Researcher: The target is the flagellar protein FlgN from a Deltaproteobacteria bacterium: MSQGDQLETLCALLGEETRTCGALSGVLRDEQAAAIGLDPDGIIGCLAERRLLHEQLAQLAGARRDLVRSIARAQGETAERVTELLPLLAPKAGERVRDGLRTLRRALLEARGLGRQNALFAAASLDGVGELLRALGGLMPGARYGADARVAACGGPTNRVDRRV

The starting design is a 65-residue minibinder: MSPEDRWRLNMLRAFRALARTGDPEAEEVREAKAQVAADARADAELDSLPENIFLLSSGRWVRVD

Predicted starting complex, target first:
């Protein structure tokens, strides 16, 4: 395999990793929406999708490391990191690979930030649900936070909530 | 199980407990919310990781360098 073909493959791997991080960010945004919307099934779906994307990212990162080693070895050198490979490349190729690495780092940082944001807001979402249920209880006297907390109609005048007790 | 998965599962537990009891002060709801808060504090410590590292749900790290 020519070095030109290996370089194209390296840039393609960086691009695939970037797209995988972008997909992960999308899943993390969907997770936040599911938490705000009180959608446990949405949370479960996002967790499963996130795990698959993490597995894919691990596989792509491994393939990238192996390719970096192979490119360096073909020149009688050793490298495991893209940054160690850059001095071995022609200036134009090095710039292209460096740009791919920068793009990937930005995508990774975005995904990390969204993950942290979701964790920090998880308890707030649960508190918001409690406040809403208490407010609905005031609109439907006798409704508690529970199985009978369904909004029947706004402003329903009944006070027959304890008929079934 | 990764720390990130743990808070997600605890959030699901809290949603289910709240739907079942209808009471945000129920002990099961309070316990799950406290665990989510503890896991969120642990995630805040991950902010000190170098910018080129991403923690996977398996507990392994991906390095972008």
């Amino acid at each position: 395999m020519s070095q030109g073909d290996q370089l194209e493959t390296l840039c393609a791997l960086l691009g695939e990793e970037t797209r995988t991080c972008g997909a992960l960010s999308g899943v993390l945004r969907d997770e936040q929406a599911a938490a705000i919307g009180l959608d446990p099934d949405g949370i479960i779906g996002c967790l499963a999708e996130r795990r698959l994307l993490h597995e894919q990212l691990a596989q792509l990162a491994g393939a990238r490391r192996d390719l970096v080693r192979s490119i360096a070895r073909a020149q009688g050198e050793t490298a495991e990191r893209v940054t160690e490979l850059l001095p071995l490349l022609a200036p134009k190729a090095g710039e292209r690979v460096r740009d791919g690495l920068r793009t990937l780092r930005r995508a990774l940082l975005e995904a990390r930030g969204l993950g942290r944001q979701n964790a920090l807001f998880a308890a707030a979402s649960l508190d918001g649900v409690g406040e809403l249920l208490r407010a609905l209880g005031g609109l439907m006297p006798g409704a508690r936070y529970g199985a009978d907390a369904r909004v029947a109609a706004c402003g329903g005048p009944t006070n027959r909530v304890d008929r079934r007790v | 199980m990764s720390p990130e998965d743990r808070w997600r599962l605890n959030m699901l537990r809290a949603f289910r407990a709240l739907a079942r009891t209808g009471d945000p002060e129920a002990e099961e709801v309070r316990e799950a919310k406290a665990q989510v808060a503890a896991d969120a504090r642990a995630d805040a410590e991950l902010d000190s990781l170098p910018e080129n590292i991403f923690l996977l749900s398996s507990g392994r790290w991906v390095r972008v360098d």

How does it sit?

Modeller: Its first helix lies against target residues including A35, I43 and L126, and its second runs past target R116, A119 and A122. Loops and two strands continue past target R112 and H54, ending beside target R81. These structures and all the outcomes come from a prediction model, so real binding may differ.

Researcher: What do the binder mutations L56K and V64Q do?

Modeller: L56 rests on target H54 and A58, and V64 on target L104, R105 and L108. The candidate ranks far lower than the start, which remains the incumbent. No reliable pose emerges. Polar side chains probably suit these patches poorly, though the two effects cannot be separated.

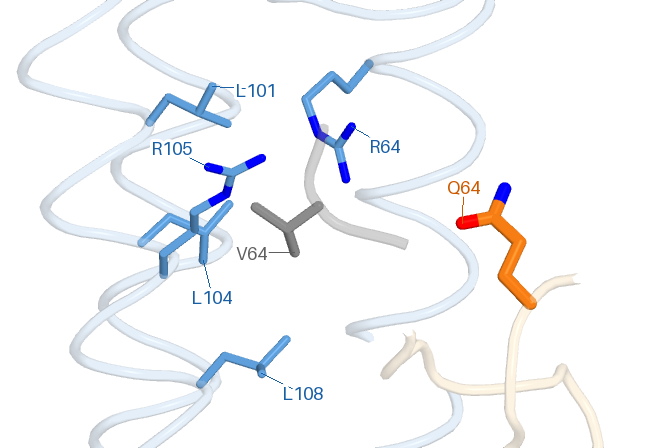
V64Q overlaid on the earlier pose near target L104, R105 and L108, with the old side chain gray, the new one orange and target residues blue. Each close-up shows one of several predicted models, with close polar atoms joined by dashes; some don't hold up in repeat predictions, and the text doesn't count them.

Researcher: And A14I?

Modeller: A14 lies against target L126. With isoleucine the design ranks far lower and cannot be placed with confidence. There may be no room for a larger, branched side chain.

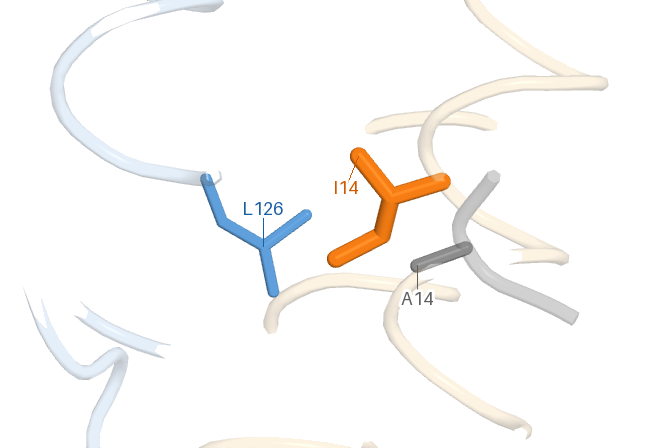
A14I beside target L126.

Researcher: What about E4L with A44V?

Modeller: E4 forms a salt bridge with target R50, while A44 grazes target R116. This pair ranks lower. Its pose is uncertain, but leucine cannot make that salt bridge, which may contribute.

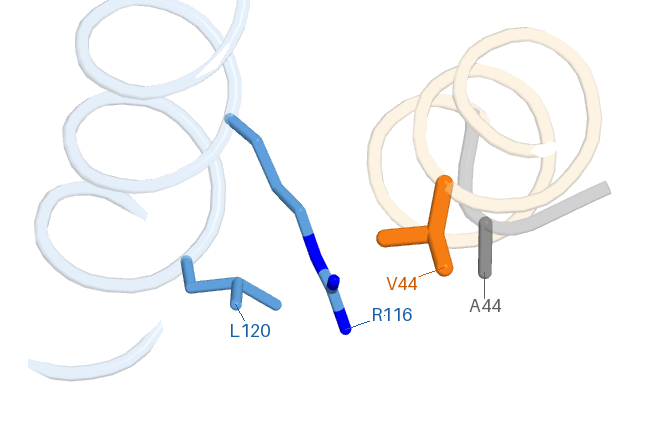
A44V near target R116 and L120.

Researcher: How do M11F and F15L fare?

Modeller: Both are on the first helix. M11 touches target A35, I43 and A122, and F15 touches target A35, L38, P40, I43 and L126. The candidate ranks far higher and becomes the incumbent. F11 keeps methionine's partners and adds target L38 and L126, while L15 covers just target L38 and P40. Binder W7 also gains target E31. The aromatic ring plausibly fills this hydrophobic surface better from position 11, with leucine making room, but the credit belongs to the pair.

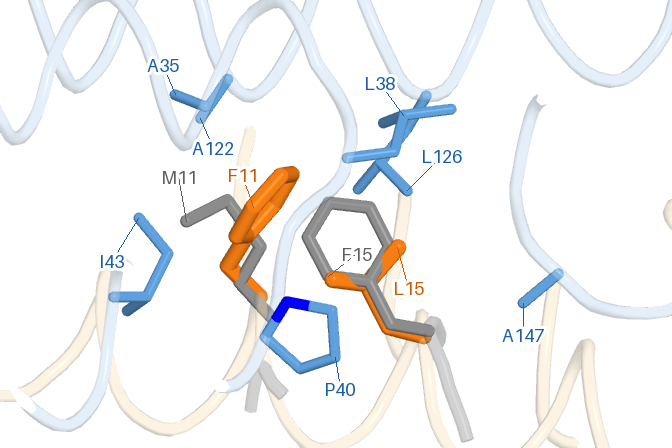
M11F and F15L among target A35, L38, P40, I43, A122 and L126.

Researcher: What happens with D43V?

Modeller: In the incumbent, D43 on the second helix only brushes target G115 and A119. Valine ranks higher and is carried forward. It settles against target R116 and A119, probably because a nonpolar side chain suits alanine and the carbon stem of arginine better than a carboxylate does.

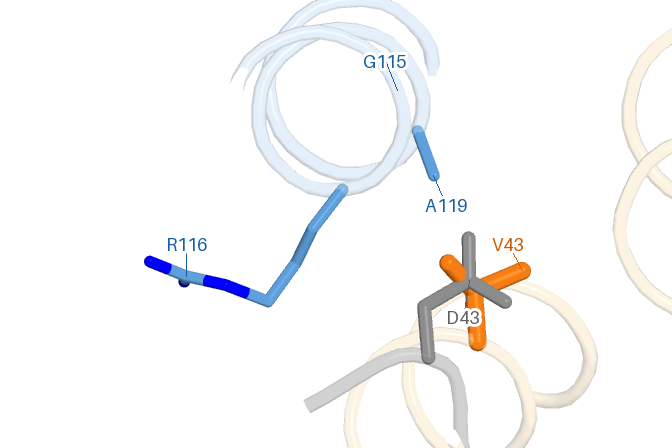
D43V beside target G115, R116 and A119.

Researcher: And P50Y?

Modeller: P50 sits in a loop, its backbone hydrogen-bonded to target R112. The mutation ranks far lower, leaving no dependable pose. Proline's rigidity may hold the loop in shape for that bond.

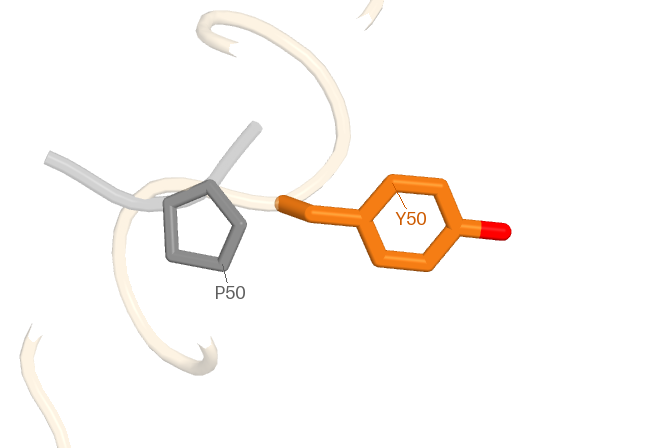
P50Y overlaid on the earlier pose, with no target residue near enough to draw.

Researcher: What of F11R with G22D?

Modeller: F11 occupies the patch around target A35, I43 and L126, while G22, in a loop, has no consistent partner. Together they rank far lower, and the placement is unclear. Burying a charge in that nonpolar patch is a likely cost, although losing glycine could also strain the loop.

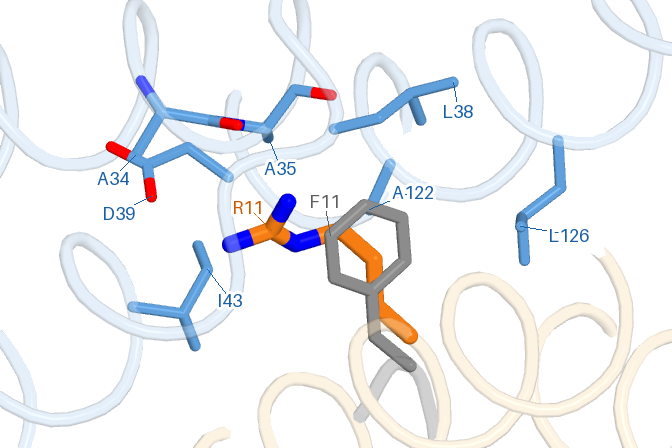
F11R overlaid on the earlier pose among target A35, L38, I43, A122 and L126.

Researcher: How about A44P and I53Y?

Modeller: A44 skims target R116, and I53 bonds to target R112 through its backbone. The result ranks lower. Y53 keeps that bond and P44 meets target R116, but binder V43 loses target A119 and binder L49 loses its bond to target R112. Proline may distort the second helix and the following loop, though neither mutation is tested alone.

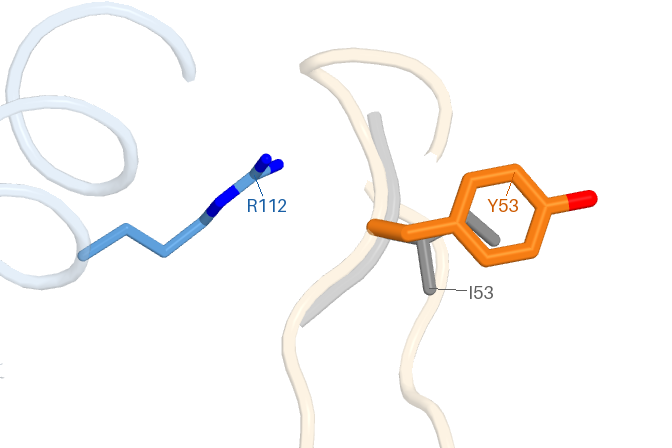
I53Y beside target R112.

Researcher: What follows from L56R and D65Y?

Modeller: L56 covers target H54 and A58. The terminal D65 lies against target R81 and makes backbone hydrogen bonds with target V82 and T83. This candidate ranks lower. Both new residues make only glancing contact, the terminal bonds disappear, and binder L49 and P50 lose theirs to target R112. The whole segment seems to sit less snugly.

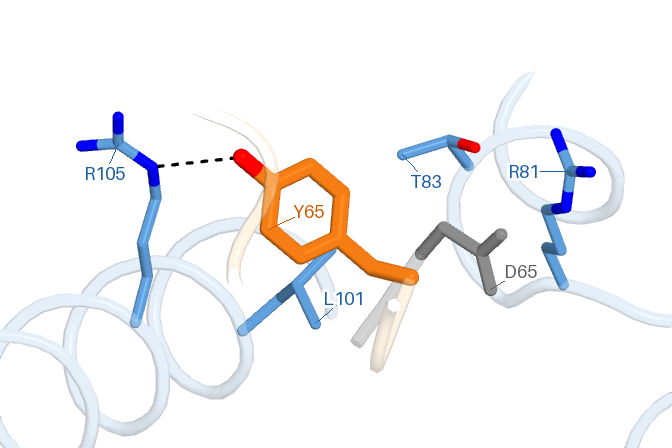
D65Y near target R81, T83, L101 and R105.

Researcher: And W7T?

Modeller: From the first helix, W7 spans target E31, N118, A119 and A122. Threonine ranks lower. It reaches only target A119, while binder F11 loses target L38 and binder L15 loses target P40. The broad indole ring probably helps seat the helix.

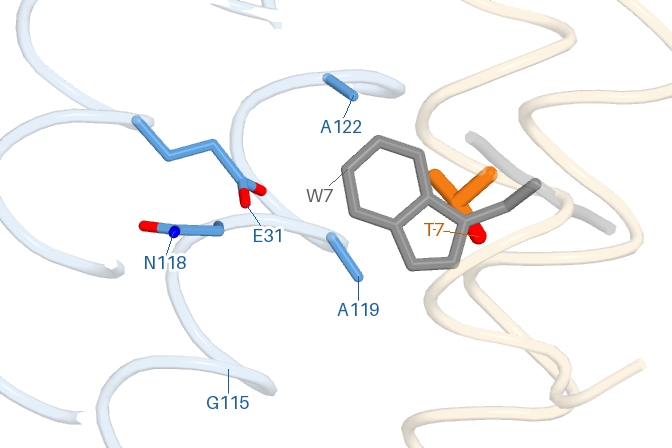
W7T among target E31, N118, A119 and A122.

Researcher: What does L56D do alone?

Modeller: It replaces the first strand's leucine against target H54 and A58, and the design ranks lower. Aspartate hardly reaches either residue. Nearby, binder F54 gains target L57 but loses target A111 and R112. A short, charged side chain apparently cannot replace leucine's nonpolar bulk, and the strand may shift.

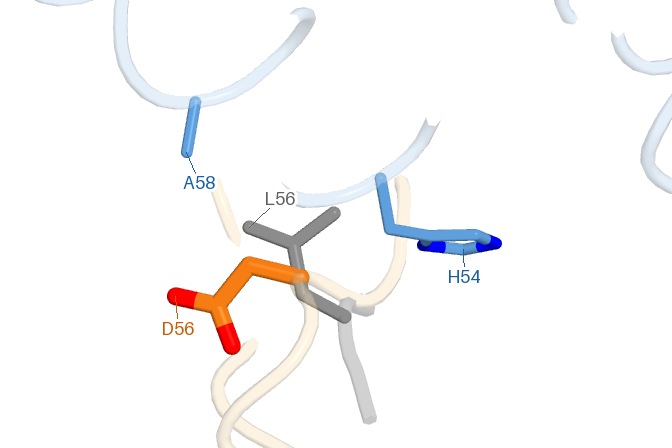
L56D beside target H54 and A58.

Researcher: And L56V combined with V64D?

Modeller: L56 has those same partners, and V64 nestles among target L101, L104, R105 and L108. The combination ranks lower. V56 makes no lasting contact, D64 merely grazes target R81, and binder P50 and I53 lose their bonds to target R112. Valine may be too short at 56, and aspartate is probably unwelcome among the target's leucines.

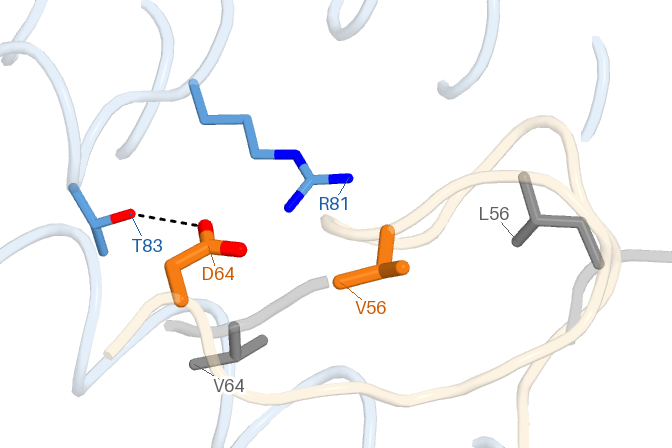
V64D and L56V with target R81 and T83, the old binder overlaid on the new pose.

Researcher: How do R8L and V36I compare with the incumbent?

Modeller: R8 forms a salt bridge with target E31 and lies along target L47 and the like-charged R50. V36 contacts target A122, A123 and L126. The pair ranks lower. L8 touches target E31, I43 and L47 without the salt bridge, and I36 only brushes valine's partners. Either the lost charge pairing or a poorer fit at 36 could be responsible.

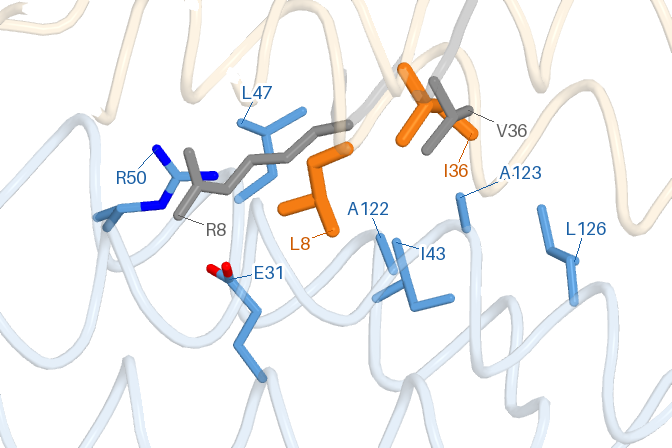
R8L and V36I with target E31, I43, L47, R50, A122, A123 and L126.

Researcher: What about R60Q?

Modeller: R60, on the second strand, has no regular contact with the target. The candidate ranks about level, so the incumbent stays. Q60 just reaches target A58, suggesting a peripheral position.

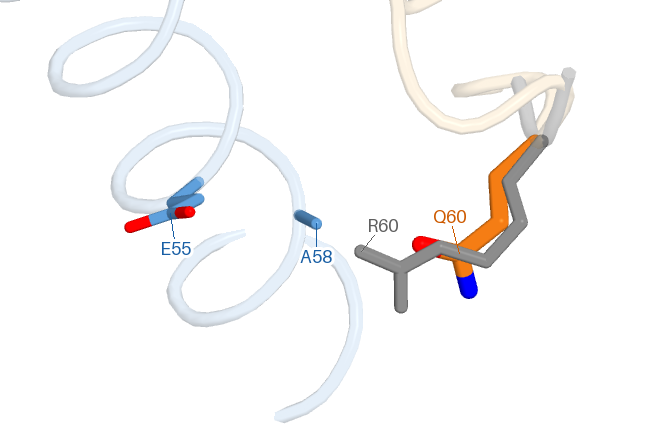
R60Q near target E55 and A58.

Researcher: And V43S with D65R?

Modeller: V43 rests on target R116 and A119, and D65 lies along target R81, V82 and T83. These mutations rank far lower. S43 has no stable partner, and R65 loses the terminal backbone bonds while placing a positive charge beside target R81. Binder L49, P50 and I53 also lose their bonds to target R112. Repulsion and lost packing may both contribute.

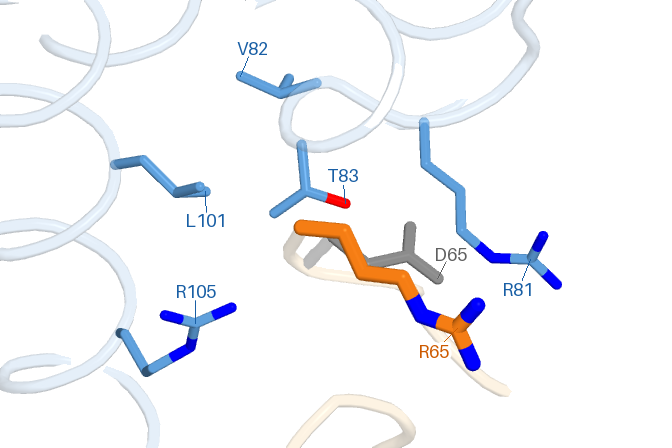
D65R near target R81, V82 and T83.

Researcher: What does F11I do?

Modeller: F11 contacts target A35, L38, I43, A122 and L126. Isoleucine ranks far lower. It touches only target A122, A123 and L126, and binder W7 loses target E31, N118 and A122. Being hydrophobic seems insufficient here: the side chain probably needs the reach to span both sides of the patch.

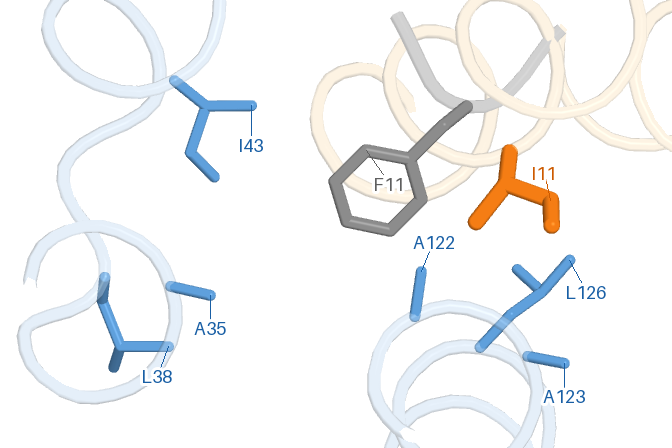
F11I among target A35, L38, I43, A122, A123 and L126.

Researcher: Which design ranks highest overall?

Modeller: The one carrying M11F, F15L and D43V, which ranks far higher than the start and has a confidently predicted interface: MSPEDRWRLNFLRALRALARTGDPEAEEVREAKAQVAADARAVAELDSLPENIFLLSSGRWVRVD

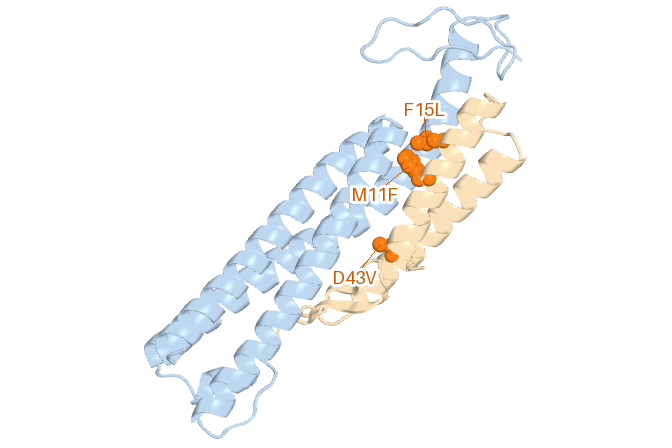
The final complex, with the target pale blue, the binder pale orange and side chains that differ from the start as orange spheres.

Researcher: What does this target want from a binder?

Modeller: On the binder's first helix, the predictions favor phenylalanine at 11 paired with leucine at 15 over the target's hydrophobic patch, a broad tryptophan at 7 and a small alanine at 14. They favor nonpolar valine at 43, proline at 50 in the loop that binds target R112, and leucine at 56 against target H54 and A58.

Paired mutations give less direct support for keeping binder V64 among the target's leucines, V36 against target A122, D65 beside target R81, and the salt bridges from binder E4 and R8. The predictions argue against charge or shorter reach at 11 and 56, and extra bulk at 14. Less certainly, they disfavor proline at 44, polar residues at 64 and positive charge at 65.